# Fitting a helical minibinder to a bacterial MPN domain

How can a small helical protein cover a patch of oily side chains while also accommodating the polar groups around it? That is the problem posed by this bacterial MPN domain-containing protein, where strands rich in leucine, isoleucine and valine lie beside loops and charged residues. The binder has 77 residues and meets the site with its second and third helices. All structures and effects described here come from computer prediction, not from measurement.

Target sequence: MGLKKEHFLVIQLNTKNHILKVETVSIGSLNASIVHPREVFKDAVKNSAASIILGYNHTSGDPHPSREDCQVTERIVKGGILLGIDVIDHVIIGKGNYFSFKEEGMI

Starting binder sequence: DKNKVKKLMDEYEDKFEEIFKKNEDKLDDEQKFIIAIYKIVFARLLRKSIEDGEEDVEEIAKQIAEAIETLEEFLKQ

This is the structural model for those sequences.
Amino acid sequence: MGLKKEHFLVIQLNTKNHILKVETVSIGSLNASIVHPREVFKDAVKNSAASIILGYNHTSGDPHPSREDCQVTERIVKGGILLGIDVIDHVIIGKGNYFSFKEEGMI
Amino acid sequence: DKNKVKKLMDEYEDKFEEIFKKNEDKLDDEQKFIIAIYKIVFARLLRKSIEDGEEDVEEIAKQIAEAIETLEEFLKQ
Repeated sequence: MGLKKEHFLVIQLNTKNHILKVETVSIGSLNASIVHPREVFKDAVKNSAASIILGYNHTSGDPHPSREDCQVTERIVKGGILLGIDVIDHVIIGKGNYFSFKEEGMI
Repeated sequence: DKNKVKKLMDEYEDKFEEIFKKNEDKLDDEQKFIIAIYKIVFARLLRKSIEDGEEDVEEIAKQIAEAIETLEEFLKQ
């Protein structure tokens, strides 16, 4: 029923917030070499996305971000600022709850 | 008007649930994950727009209709 491994997703949006594409960047434990601005923005730039949403799940059920989650997120947000592709939010899904970086003021 | 805004947010939730239930048997776990994330983020964007007073009720209703349309198109893939 639910995801068995951790997935890191990028949802690409146009200026009206229509979904252009969803890209799964990583499956398995978060790896900053794989989940990197280069990989996150590659297709978003190609598709002329206005913005992106980052999605991640913690198979532990606890949606609170690790230090690595925060560091990866900060780097991606900085990349978005440089490229002019707004990172609207990063949402981590747990069991019956979620953590939103935007709601918590972290981005 | 806060009552009109509340009705629009309730309408969004109802339409989202309707789409989800109509397609639930066709959705894999990754699609459900994507839809959940989009719902959470879009609801916040709507609430923020309302709190900021940047858009009127008609514009909010338009944004809801467009969000529903994009979800329906995503599900047809």

Each design is made from the running best and compared with it, beginning with the starting binder.

## The second helix and the target's strands

How does the binder fare with I34K+V41N? The modelled interface deteriorates. The binder's K34 still lies against target L9 and V22, and its N41 against target I53, but both put polar groups where there was only hydrocarbon. Binder Y38 also loses its hydrogen bond to the backbone of target N17. Poorer matching of the oily surface is a plausible cause, though this design cannot separate the two edits.

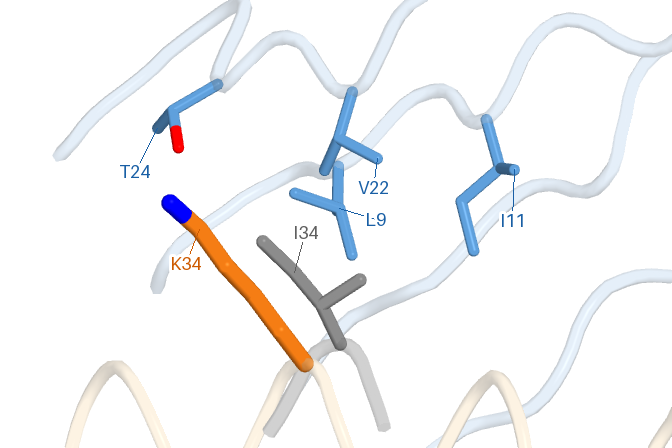
The binder's I34K edit is shown with the old side chain in gray, the new one in orange, and target L9, I11, V22 and T24 in blue. Only one of the repeated predictions is pictured each time, with dashes for its possible hydrogen bonds; a bond that most other predictions lack is treated as absent in the text.

What does D29E+I37F do? It is predicted to weaken binding. Binder I37 sits among target I11, G55, V91 and I93. The larger phenylalanine reaches target L9, I53 and L54 but leaves V91, while binder I34 loses its hold on target L9 and V22. At binder position 29, glutamate keeps target L3 and gives up G2. The ring may be crowding its neighbours out of place, but either edit could contribute.

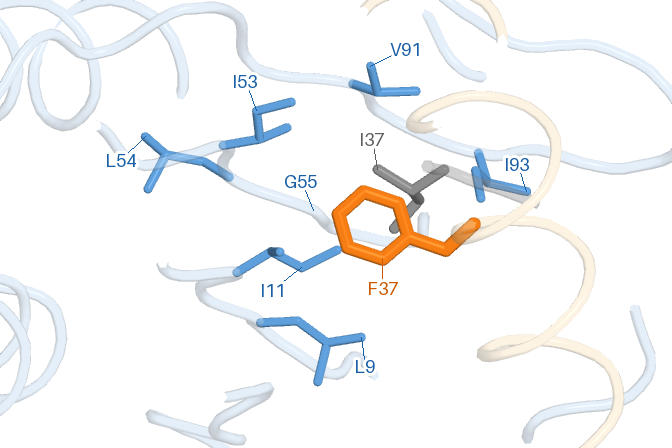
Binder edit I37F is shown among target L9, I11, I53, L54, G55, V91 and I93.

And if the pair is I37F+F74V? Predicted affinity is far lower, and the binder settles in a different position. Its F37 again spreads across the strands, while the short V74 no longer reaches target I19 and V22, which phenylalanine covered. Adding bulk at the centre while removing it from the third helix may unbalance the fit. The starting binder remains the running best.

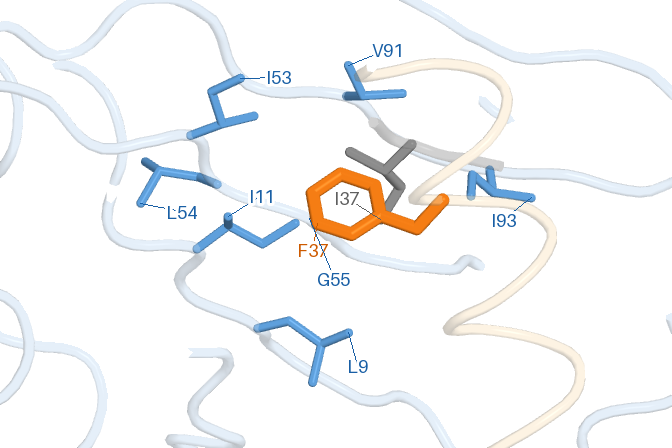
Binder edit I37F, from the I37F+F74V design, is shown with target L9, I11, I53, G55, V91 and I93.

What happens with F33M alone? This design outperforms the starting binder in silico and becomes the running best. Methionine touches the same target residues as phenylalanine: L3, L9, Y56, N57 and I93. Elsewhere, binder E30 gains a hydrogen bond to target H7, and binder R44 a salt bridge to target E103. A flexible, nonpolar chain may fill this spot more comfortably than a rigid ring, letting the whole helix settle.

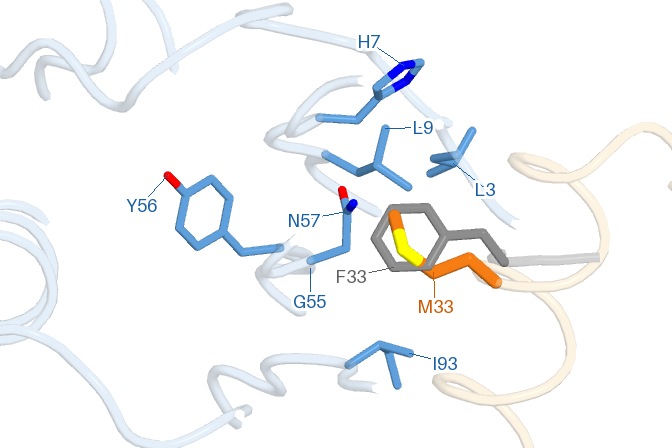
Binder edit F33M is shown with target L3, H7, L9, Y56, N57 and I93.

What is the effect of V41N by itself? Predicted affinity is about the same, and the edit is not kept. Like valine, the binder's asparagine touches target I53 and D89, and it adds a hydrogen bond to D89, which may offset the cost of its polarity. This makes I34K the likelier culprit in the first design, although that comparison was made before F33M.

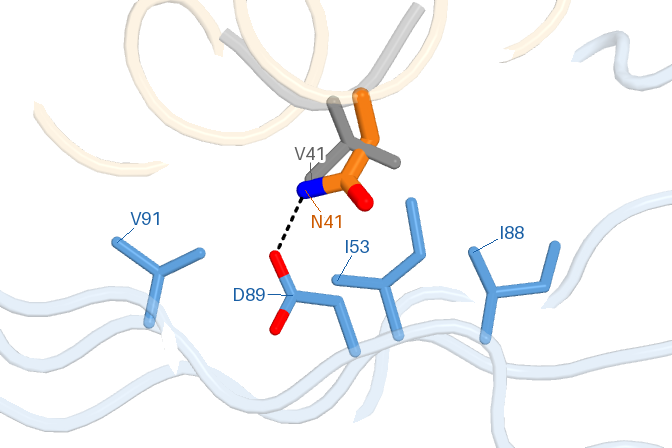
Binder edit V41N is shown beside target I53, I88, D89 and V91.

## Where the two helices meet the target's loops

How does the model respond to F74Q? The binder is less likely to bind, by the model. Its phenylalanine rested on target I19 and V22, whereas glutamine finds no lasting partner. The binder moves, and its E30 loses the hydrogen bond to target H7. With valine also having lost contact here, the inference is that a large ring helps seat the third helix.

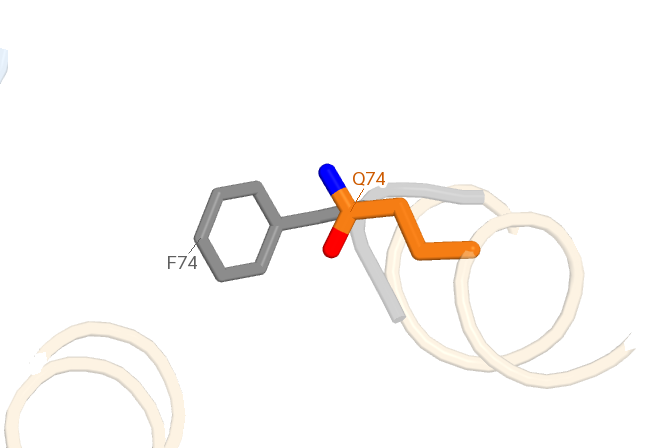
Binder edit F74Q is shown with the old binder laid onto the new pose and no target residue near enough to be drawn.

Does Y38L change the picture? The modelled interface holds roughly steady, and tyrosine stays. Binder Y38 touches target L13 and I19 and hydrogen-bonds to the backbone of N17. Leucine cannot make that bond, but it keeps I19 and picks up target I11, while binder L71 also comes against I19. Nonpolar contact seems able to stand in for the lost bond.

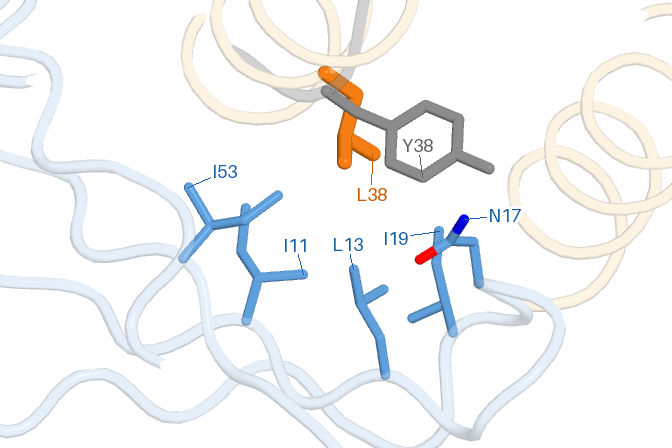
Binder edit Y38L is shown with target I11, L13, N17 and I19.

What comes of M33L+E66T? The design performs on a par with the running best in silico, so neither edit is carried forward. Binder L33 retains target L3, L9, N57 and I93, losing Y56, and binder T66 touches target H18 as glutamate did. Unless the edits mask each other, leucine is a reasonable nonpolar substitute for methionine.

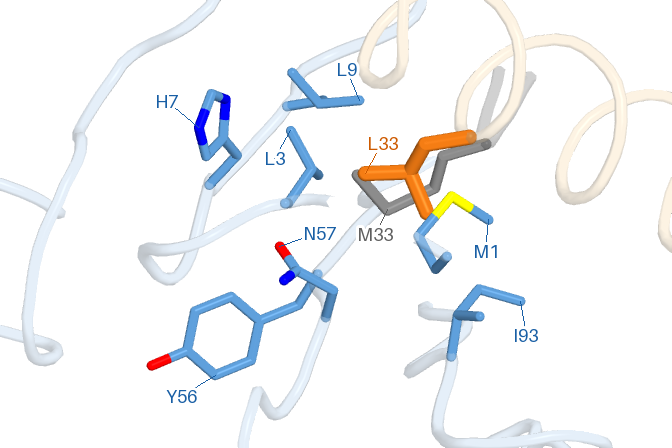
Binder edit M33L is shown with target L3, L9, Y56, N57 and I93.

## Along the face of the second helix

What about M33R? The binder is far less likely to bind, by the model, which cannot place it on the target with confidence. There are therefore no new contacts to read. The binder's methionine lay among target L3, L9 and I93, and arginine would bring a charge into those oily surroundings, probably at a heavy cost in lost contact with water.

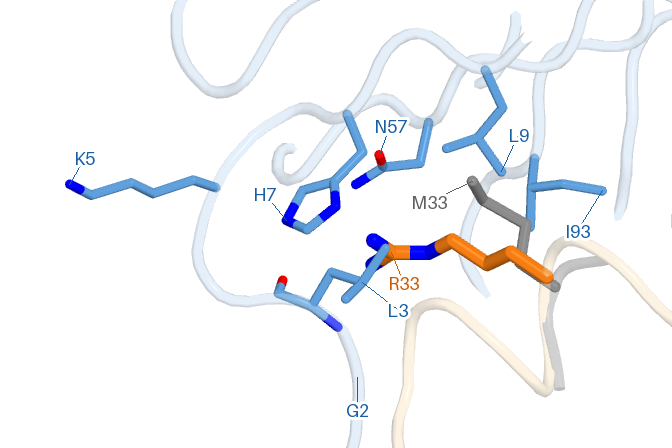
Binder edit M33R, laid onto the earlier design's pose, is shown with target L3, H7, L9, N57 and I93.

How does I37K turn out? Predicted affinity is much lower, and again no reliable arrangement of the complex emerges. The binder's isoleucine was enclosed by target I11, G55, V91 and I93, none of which can balance a lysine's charge. Together with the designs carrying phenylalanine, this suggests a pocket suited to a nonpolar side chain of moderate size.

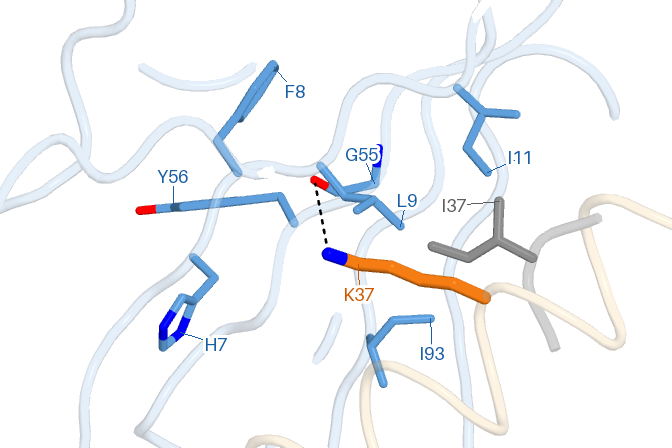
Binder edit I37K is shown with target L9, I11, G55 and I93.

What follows from R44N? Predicted binding is essentially unchanged, and the edit is not adopted. Binder R44 forms salt bridges with target D89 and E103, hydrogen-bonds to S100 and leans against K102. Asparagine keeps only E103, through a hydrogen bond and close contact. Salt bridges at the edge of an interface compete with water, which may explain why losing them costs so little.

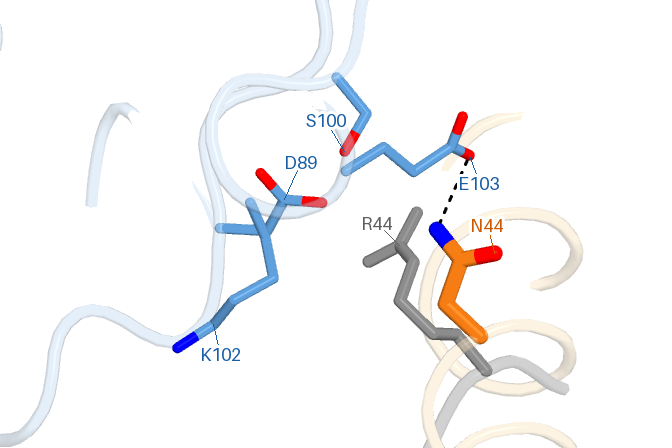
Binder edit R44N is shown with target D89, S100, K102 and E103.

And R44S, with a still shorter side chain? It too is level with the running best in silico, and arginine remains. The binder's serine hydrogen-bonds to target E103 and lets go of D89, S100 and K102. In both replacements, binder I40 gains contact with target V91, perhaps a partial compensation. The arginine's network appears to be optional.

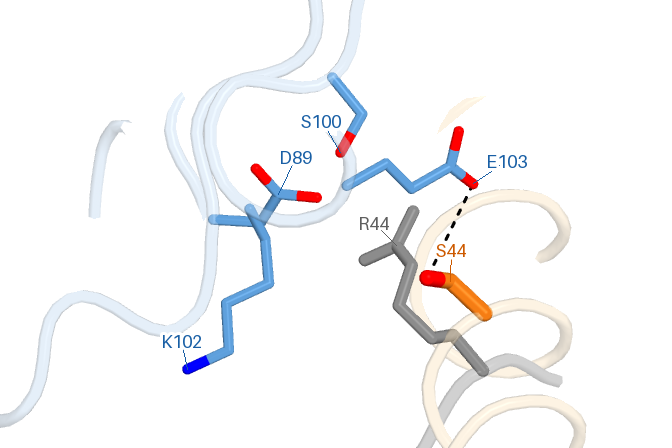
Binder edit R44S is shown with target D89, S100, K102 and E103.

Where does I34T+I40V lead? The design underperforms in silico, and the binder sits differently on the target. Its T34 loses the contact that isoleucine made with target L9 and V22, while its V40 keeps target Y98 and adds V91. The edits are not isolated, but suspicion falls on position 34, where both polar replacements belong to designs predicted to bind more weakly.

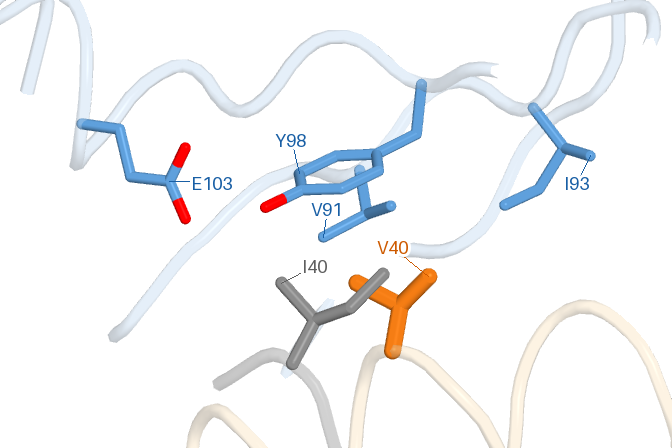
Binder edit I40V is shown with target V91, I93, Y98 and E103.

## The rim of the interface

What is the result of Y12F+F74Y? The modelled interface improves, and both edits enter the running best. Binder position 12, in the first helix, has no consistent contact with the target before or after. Binder Y74 keeps an aromatic ring on target I19 and V22, and nearby binder T70 gains a hydrogen bond to target H18. The third helix may be better seated, or F12 may act through the binder's own fold, so neither edit can take the credit alone.

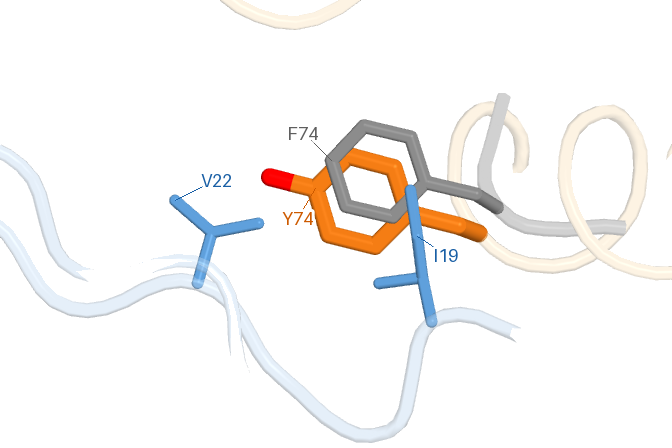
Binder edit F74Y is shown against target I19 and V22.

How does K32L+F42M compare? It is predicted to strengthen binding, and this design becomes the running best. Binder residue 32 stays clear of the target, and binder M42 touches target N17 just as phenylalanine did, so the edited residues' own contacts do not explain the gain. Elsewhere in the binder, I40 reaches target V91, E66 hydrogen-bonds to target H18, and T70 trades its bond with H18 for one to the backbone of target I19.

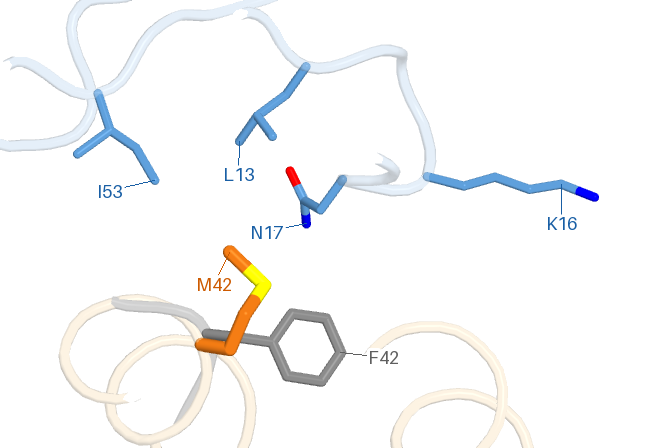
Binder edit F42M is shown with target L13, K16, N17 and I53.

What difference does D29G+D56T make? Predicted affinity hardly moves, and the edits are left behind. Binder D29 lay against target G2 and L3, whereas glycine only grazes M1 and L3. Binder position 56 is in a loop and engages the target in neither form. The aspartate's contact with the start of the target chain seems to contribute little.

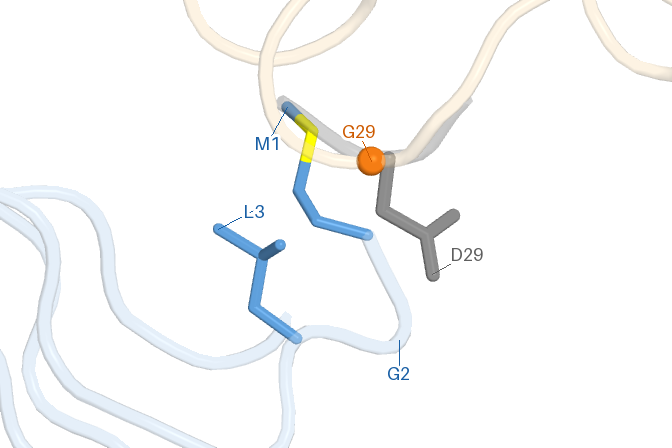
Binder edit D29G is shown near target M1, G2 and L3.

How does E30V+A67K perform? The binder is about as likely to bind as before, by the model, and the running best stands. Binder V30 still touches target H7 and L9 but cannot make glutamate's hydrogen bonds to H7 and T24. Binder K67 reaches the backbone of target K16 with a hydrogen bond that alanine lacked, while binder E66 loses its bond to target H18. These changes may cancel, or each may be minor.

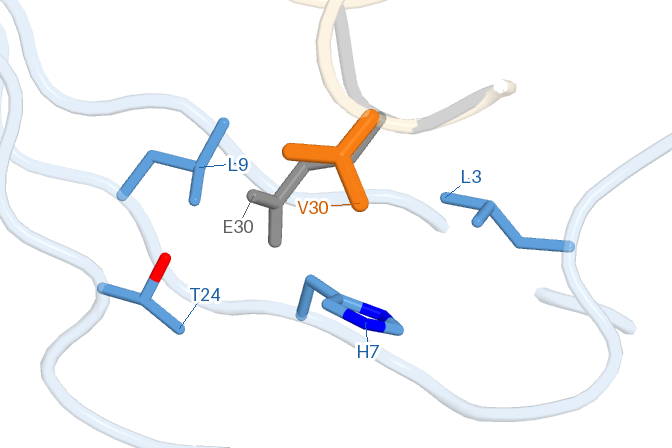
Binder edit E30V is shown with target L3, H7, L9 and T24.

What happens with E66D+T70S? Predicted affinity is lower, and neither edit is kept. Each shortens a binder side chain by one carbon. D66 loses glutamate's hydrogen bond to target H18 and scarcely reaches that residue, while S70 stays against H18 but loses threonine's bond to the backbone of target I19. The previous design lost the H18 bond without a net penalty, so T70S or the combined loss may matter more.

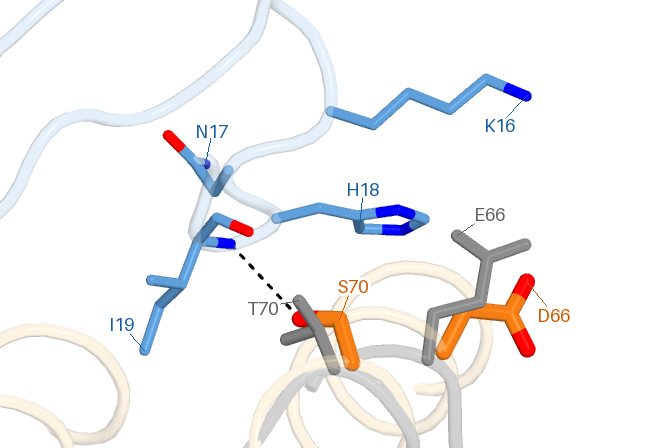
Binder edits T70S and E66D are shown beside target K16, N17, H18 and I19.

## What this target wants from a binder

The overall best design carries Y12F+K32L+F33M+F42M+F74Y. It far outperforms the starting binder in silico, and its interface is predicted with confidence.

Final binder sequence: DKNKVKKLMDEFEDKFEEIFKKNEDKLDDEQLMIIAIYKIVMARLLRKSIEDGEEDVEEIAKQIAEAIETLEEYLKQ

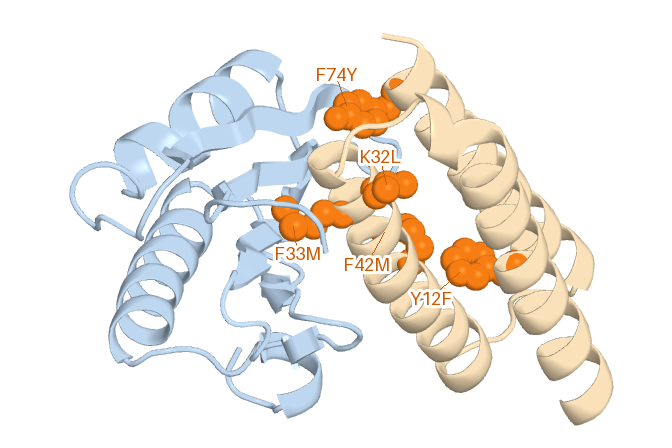
The final complex is shown with the target in pale blue, the binder in pale orange, and the side chains that differ from the start as orange spheres.

The predictions favor a nonpolar core on the binder's second helix. Position 33, facing target L3, L9 and I93, does better with methionine than phenylalanine and appears to accept leucine. Position 37 favors isoleucine in the pocket formed by target I11, G55, V91 and I93. Position 34 also seems to want isoleucine, against target L9 and V22, although its replacements come only in pairs of edits.

On the binder's third helix, the predictions favor an aromatic ring at 74 over target I19 and V22, and keeping E66 and T70 together beside target H18 and I19. Binder positions 29, 30, 38, 41 and 44 are more forgiving, and the polar bonds made there appear individually replaceable. The binder's F12, L32 and M42 belong to favored pairs, but their separate worth is unknown.

The clearest thing to avoid is a positive charge at binder position 33 or 37. The predictions also disfavor losing the ring at 74 and, less certainly, a bulky ring at 37, a polar residue at 34, or shortening 66 and 70 together.